# Tuning a minibinder against a hydratase

The binder covered a patch of the hydratase where nonpolar side chains and proline-containing loops lie beside a short helical stretch bearing an arginine. The effects described here come from computed structures and are predictions that no experiment has checked.

Target sequence, possibly a single domain: MRAFSIALALNACLAATAAHAACPDAAAISGFVADWEAKRPAKALPVANPQDAACARGKLVAELQGKLGKIVGYKAGLTAKAVQERFKADSPVSGVLFEKMILNDGAKLPAAYGARPVWEADMLLVVKDEGINAAKTPEEALRHLSGMRPFIELPDLALAPSETLDGVQLLAINVAARFGVAGAEVPLKADAATLALLAETKIVATDGGGAVLAEGTGATTLGNPLNAVVWLVQDLAKAGRKLAPGDLISVGSFSPLTPPKPGQQVTVRYEGFAGTPKVSVQFE

Starting binder, 67 residues: GKEKREKVARKFAKKKKKKGKTDDVEAETEWLAFLLEVYFLTNGLDDDDPEFDEDKLFDLLKELLGE

Structure prediction before any mutation:
């Protein structure tokens, strides 16, 4: 009966090759979370495509939700074409923001808050109502936003530098979300002037002595931050998800990825908005 | 370009090792080269521009790391 054994071996080989593409298992996800909590540089998750990466993110989010509280919003990453190309991506990627990630203006935290911590000047847009989920244009999205909050995002790139961090990996690790410091909400009017302001605002980061650390404009994010919102609505809908009133949308970076420095203060200001809203973080 | 960023990053990483601030020069080199690359992408700068010689890139790393 050696013929049966040979036929079974051939079928097993074919089945093994067909089954190699998969979402990471619970052990791989828990191993990443353990490194993440310990601030240890992690190995890349075993994902090869955006579908498996999104599945991995889903499992990661489920595990983090028990530790970090409820979902309060989302972030868009890779929100510039040149950055997408460098990360071998053809679109932005989205991540989930938990309530314990969002810190109050003036927050103090260790410069070493993660394995590979960086800060970014960003912006939160606040959802007013569920009409946002039907928005297909910046103008339509603006009608369903209540305000803007100044935001310093504090990602943790997490992966060891020897690991490839491309768009697939970034998606899998929840777009490196870890912390962010949010300022007070500034109301938005749903008019053409506000639409233009969101793209034209000059965003300036300074240290405690007033030295400029970085500058950008709202246009850095896909030409207008509202384009990140429109994209996010469509991305969430693919997963059967919707934005809810009060949800926070981090629209992407206006500054380089910059390691925090012990003792450094960073303040980000949004020029063009009345009163020049700002937000600060103090690194220890 | 890429070779210049990596050369400067390695020089910086070796300096950090001498100061006891890293045990792994290769990993630090990759990290610092990555930070430089993203800096140029984010600011729309060309790192092949002659203005960005090795001394300027080294000074940029010092500024980014707060040294």

Binder helix 2 supplied most of the contacts, with a little help from helix 3. Each mutant was compared with the parent sequence, meaning the best design up to that point. All substitutions were in the binder.

## F34→L/T42→M

In helix 2, F34 lay against target F87, L157 and L257, and T42 against S255 and P256. Computed binding went up, and this mutant became the parent sequence. L34 only grazed the target, but M42 added contacts with target A80, V83, S253 and F254. Methionine's long, flexible side chain plausibly filled space that threonine could not reach, although neither substitution was tested alone.

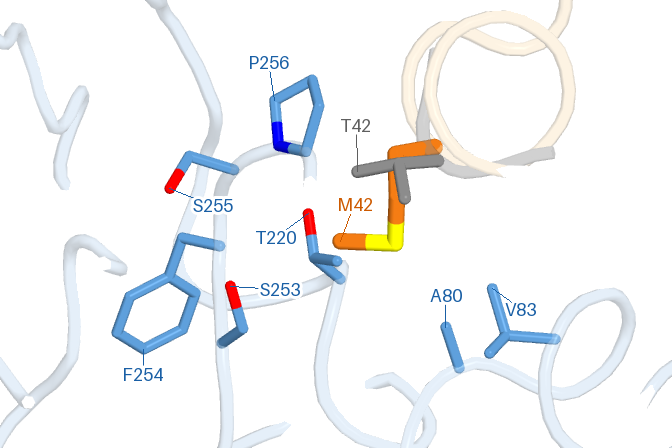
T42→M beside target V83, F254, S255 and P256, with the old side chain gray, the new one orange and target residues blue. Only one of the repeated predictions is pictured each time, with dashes for its possible hydrogen bonds; the text counts only contacts that most of the models share.

## A27→S/L35→Y/L41→H/L64→Y

A27 touched target P161, L35 met L257 and P259, and L41 rested on A82, V83 and R86. L64, in helix 3, skimmed target T258, P259 and K261. The predicted loss was large, and no reliable binding arrangement emerged. Adding polar groups at several nonpolar contacts may have been costly.

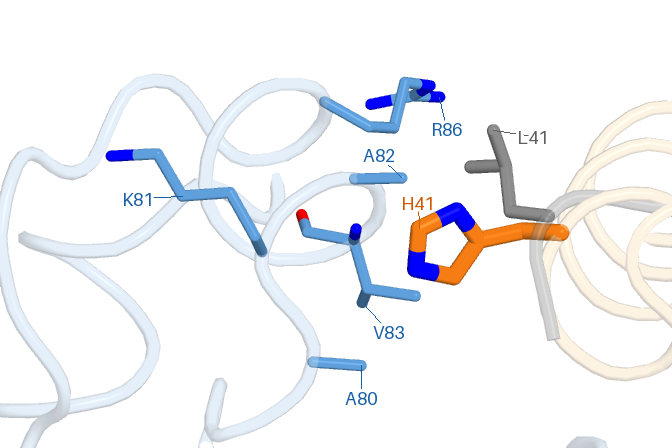
L41→H near target A82, V83 and R86, with mutant and parent superimposed.

## E37→I/L41→I/L64→F/L65→V

E37 formed a salt bridge with target R86, L41 covered A82, V83 and R86, L64 brushed the T258 loop, and L65 contacted P259. Predicted binding was sharply reduced, leaving the binder's placement uncertain. Isoleucine cannot form a salt bridge, and three new β-branched residues may have suited the helices poorly.

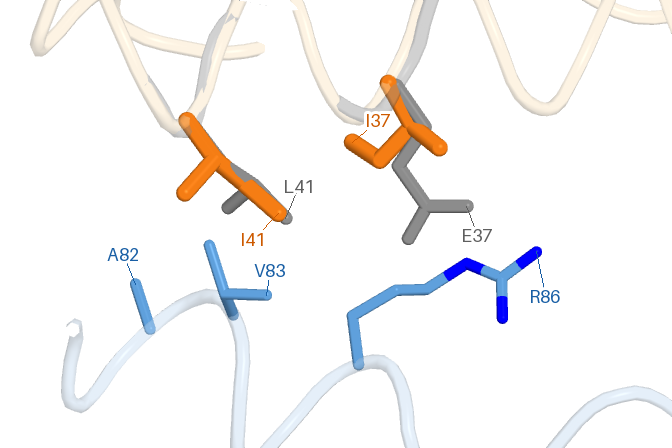
L41→I and E37→I with target A82, V83 and R86.

## Y39→W/L65→S

Y39 in helix 2 leaned on target P256, and L65 on P259. Predicted binding was essentially unchanged, so the parent sequence stayed. W39 kept the proline contact, as an aromatic ring readily can, while S65 hardly reached P259. Unless the effects cancelled, both positions had some latitude.

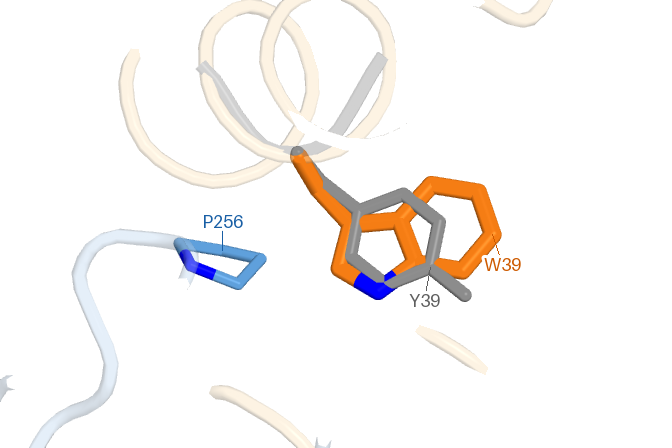
Y39→W beside target P256.

## E30→M/L34→K/M42→F/L65→V

E30 lightly touched target P161 and S162, and L34 skimmed R86 and F87. M42 nestled among target V83, F254 and their neighbors, while L65 met P259. This mutant was predicted to bind worse, and in a different orientation. K34 now met target P259, F42 touched V83 and L257 and made a backbone hydrogen bond to R86, and M30 and V65 had no lasting contacts. A rigid ring at 42, or a positive charge near the arginine, may have disfavored the original fit.

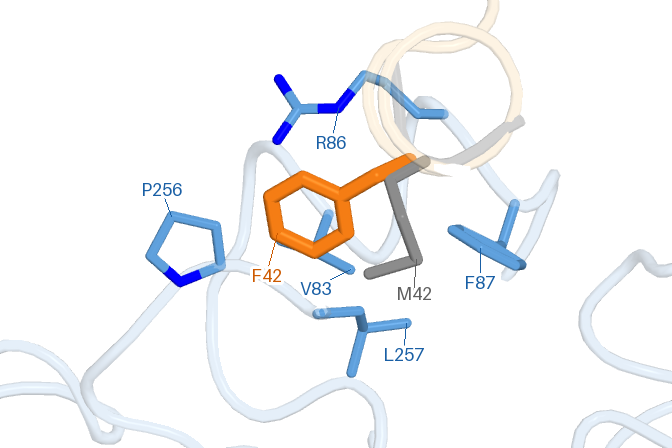
M42→F with target V83, R86 and L257, the two binders overlaid.

## W31→M

W31 in helix 2 spanned target R116, V118, L157 and P161. With this single substitution, computed binding went down steeply, and the model found no convincing placement. Methionine is also hydrophobic, so the broad, flat indole ring was probably what this surface needed.

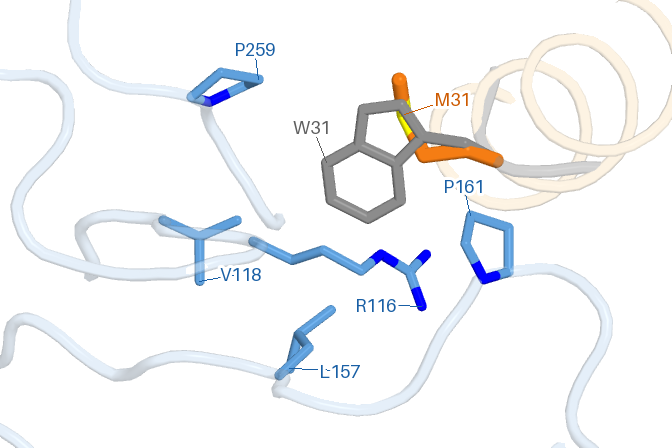
W31→M near target R116, V118, L157 and P161, with mutant and parent superimposed.

## E30→D

E30 made only glancing contact with target P161 and S162. Shortening it by one carbon brought a large predicted loss. The binder shifted, and D30 had no consistent partner. The contacts do not explain so large an effect, though aspartate's weaker preference for helices might have contributed.

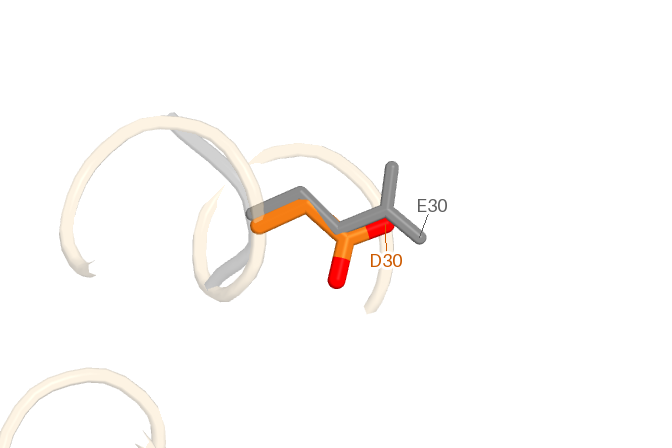
E30→D with the two binders overlaid and no target residue close enough to draw.

## E37→Y

Here the salt bridge partner of target R86 was replaced on its own. The mutant was predicted to bind far worse. The binder repositioned, putting Y37 against target R116, L157 and P161, where W31 had been. The charge pair had probably helped hold helix 2 in place.

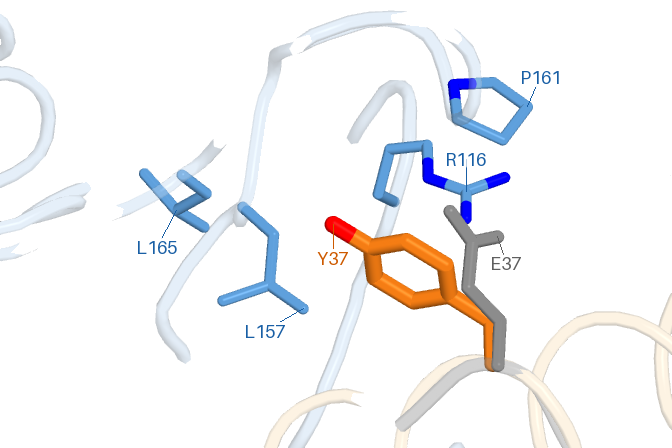
E37→Y with target R116, L157 and P161, the two binders overlaid.

## E37→D

E37, paired with target R86, was exchanged for the shorter acid. Predicted binding was improved, and D37 was carried forward. The salt bridge survived, L34 settled against target R86 and F87, and A27 reached S162, although W31 lost touch with V118 and P161. A shorter side chain may have held the same charge pair with less flexibility.

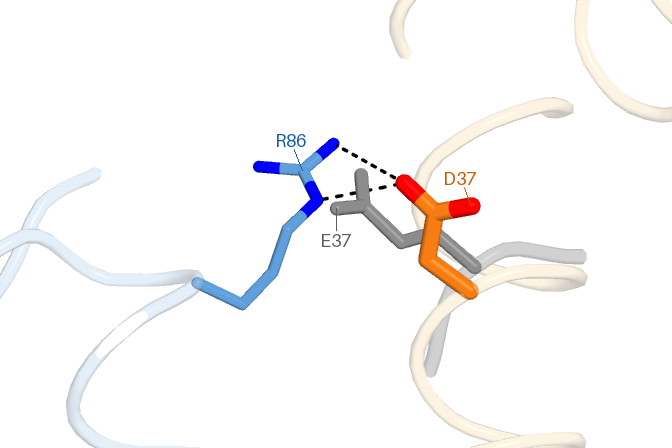
E37→D beside target R86.

## D24→N/W31→N

D24, in a binder loop, just reached target S162, while W31 lay on R116 and L157. Computed binding fell greatly, with no dependable bound arrangement. Small, polar asparagine was an unlikely stand-in for tryptophan, consistent with W31→M, though D24→N may also have mattered.

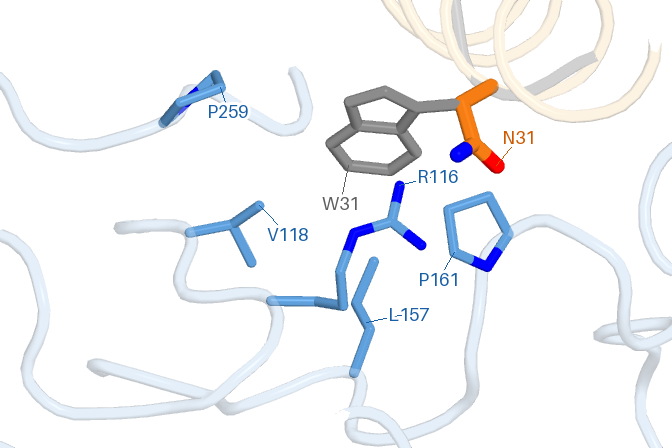
W31→N near target R116, V118, L157 and P161, with mutant and parent superimposed.

## W31→L/M42→K

W31 contacted target R116 and L157, and M42 sat among A80, V83, F254, S255 and P256. The result was a severe predicted loss, and the binder could not be placed with confidence. Leucine lacks the indole's breadth, and lysine would bring a charge into largely nonpolar surroundings. Either could have been enough.

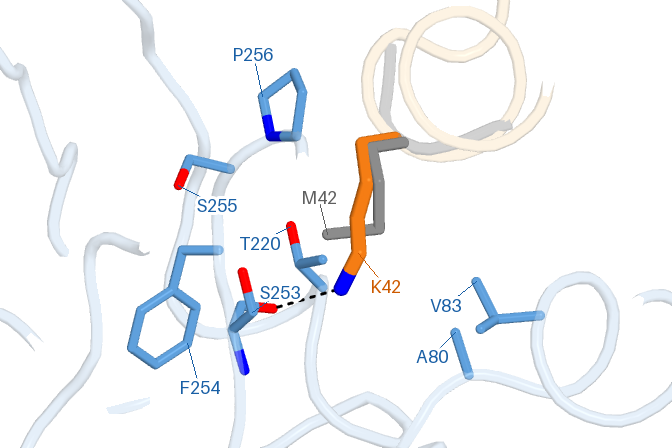
M42→K with target A80, V83, F254, S255 and P256.

## A33→N/F52→V/L57→I/L64→K

A33 in helix 2 grazed target R86, and L64 skimmed T258, P259 and K261. Neither F52, in a loop, nor L57, in helix 3, had a regular target contact. This combination gave a predicted gain and became the parent sequence.

K64 lay against target L213 and hydrogen-bonded to its backbone, while N33, V52 and I57 stayed clear of the target. W31 regained target V118 and P161, and L65 met T258, though A27 and L34 shed some contacts. Lysine's reach and terminal amine offer a plausible explanation, but its contribution was not isolated.

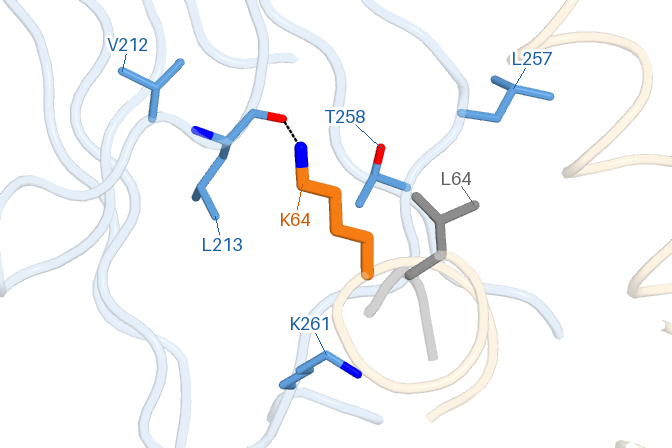
L64→K with target V212, L213, T258 and K261.

## I57→M

I57 in helix 3 had no steady partner on the target. With methionine there, computed binding went down. M57 also stayed off the interface, so contacts give no explanation; the binder's own packing may have changed.

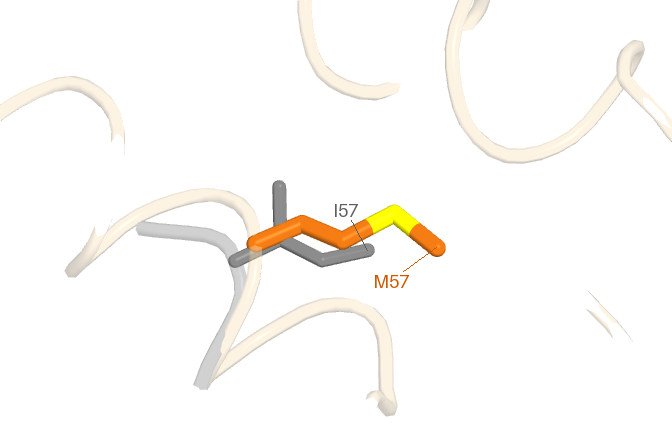
I57→M, with no target residue close enough to draw.

## D37→Q/E63→Q/K64→Y/L65→M

D37 paired with target R86, E63 brushed K261, K64 bonded to the L213 backbone, and L65 touched T258. Predicted binding was greatly reduced, and the binder sat differently. Q37 moved to target P161, while Q63 and M65 had no persistent contacts. Y64 met target P256 and hydrogen-bonded to T258 and the L257 backbone, but this apparently could not offset losing the salt bridge and the L213 contact.

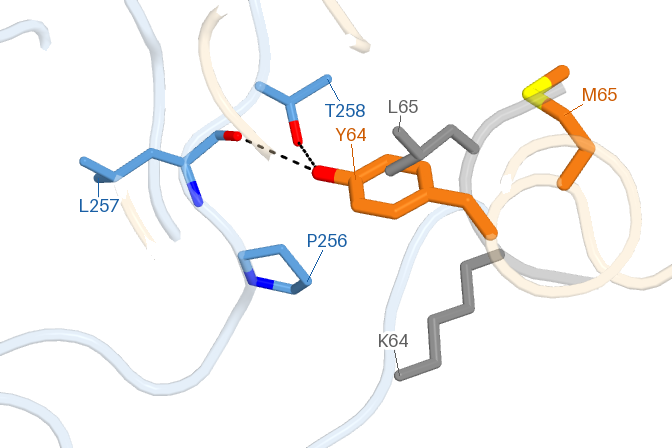
K64→Y and L65→M with target P256, L257 and T258, the two binders overlaid.

## What this target wants from a binder

The best design carried A33→N/F34→L/E37→D/T42→M/F52→V/L57→I/L64→K. It was predicted to bind far better than the starting binder, with a confidently modelled interface.

Final sequence: GKEKREKVARKFAKKKKKKGKTDDVEAETEWLNLLLDVYFLMNGLDDDDPEVDEDKIFDLLKEKLGE

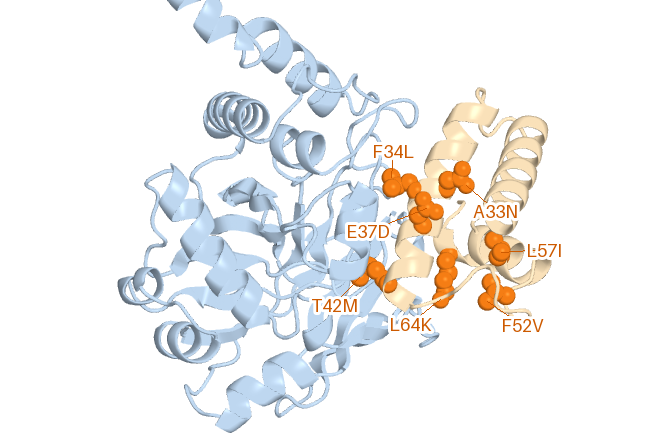
The final complex, with the target pale blue, the binder pale orange and side chains that differ from the start as orange spheres.

The predictions favor a mostly hydrophobic face on binder helix 2, anchored by tryptophan at 31 over target R116, V118, L157 and P161, and by an acid at 37, preferably aspartate, against R86. Between and beyond these, L34, L35, V38 and L41 supplied nonpolar packing, and an aromatic residue at 39 covered target P256. With less certainty, because they arrived alongside other substitutions, the predictions favor methionine at 42 near target V83 and F254, and lysine at 64 reaching the L213 backbone.

They argue against smaller side chains at 31, uncharged ones at 37, and probably a ring or charge at 42. Even conservative changes with little or no target contact, such as E30→D and I57→M, were predicted to weaken binding.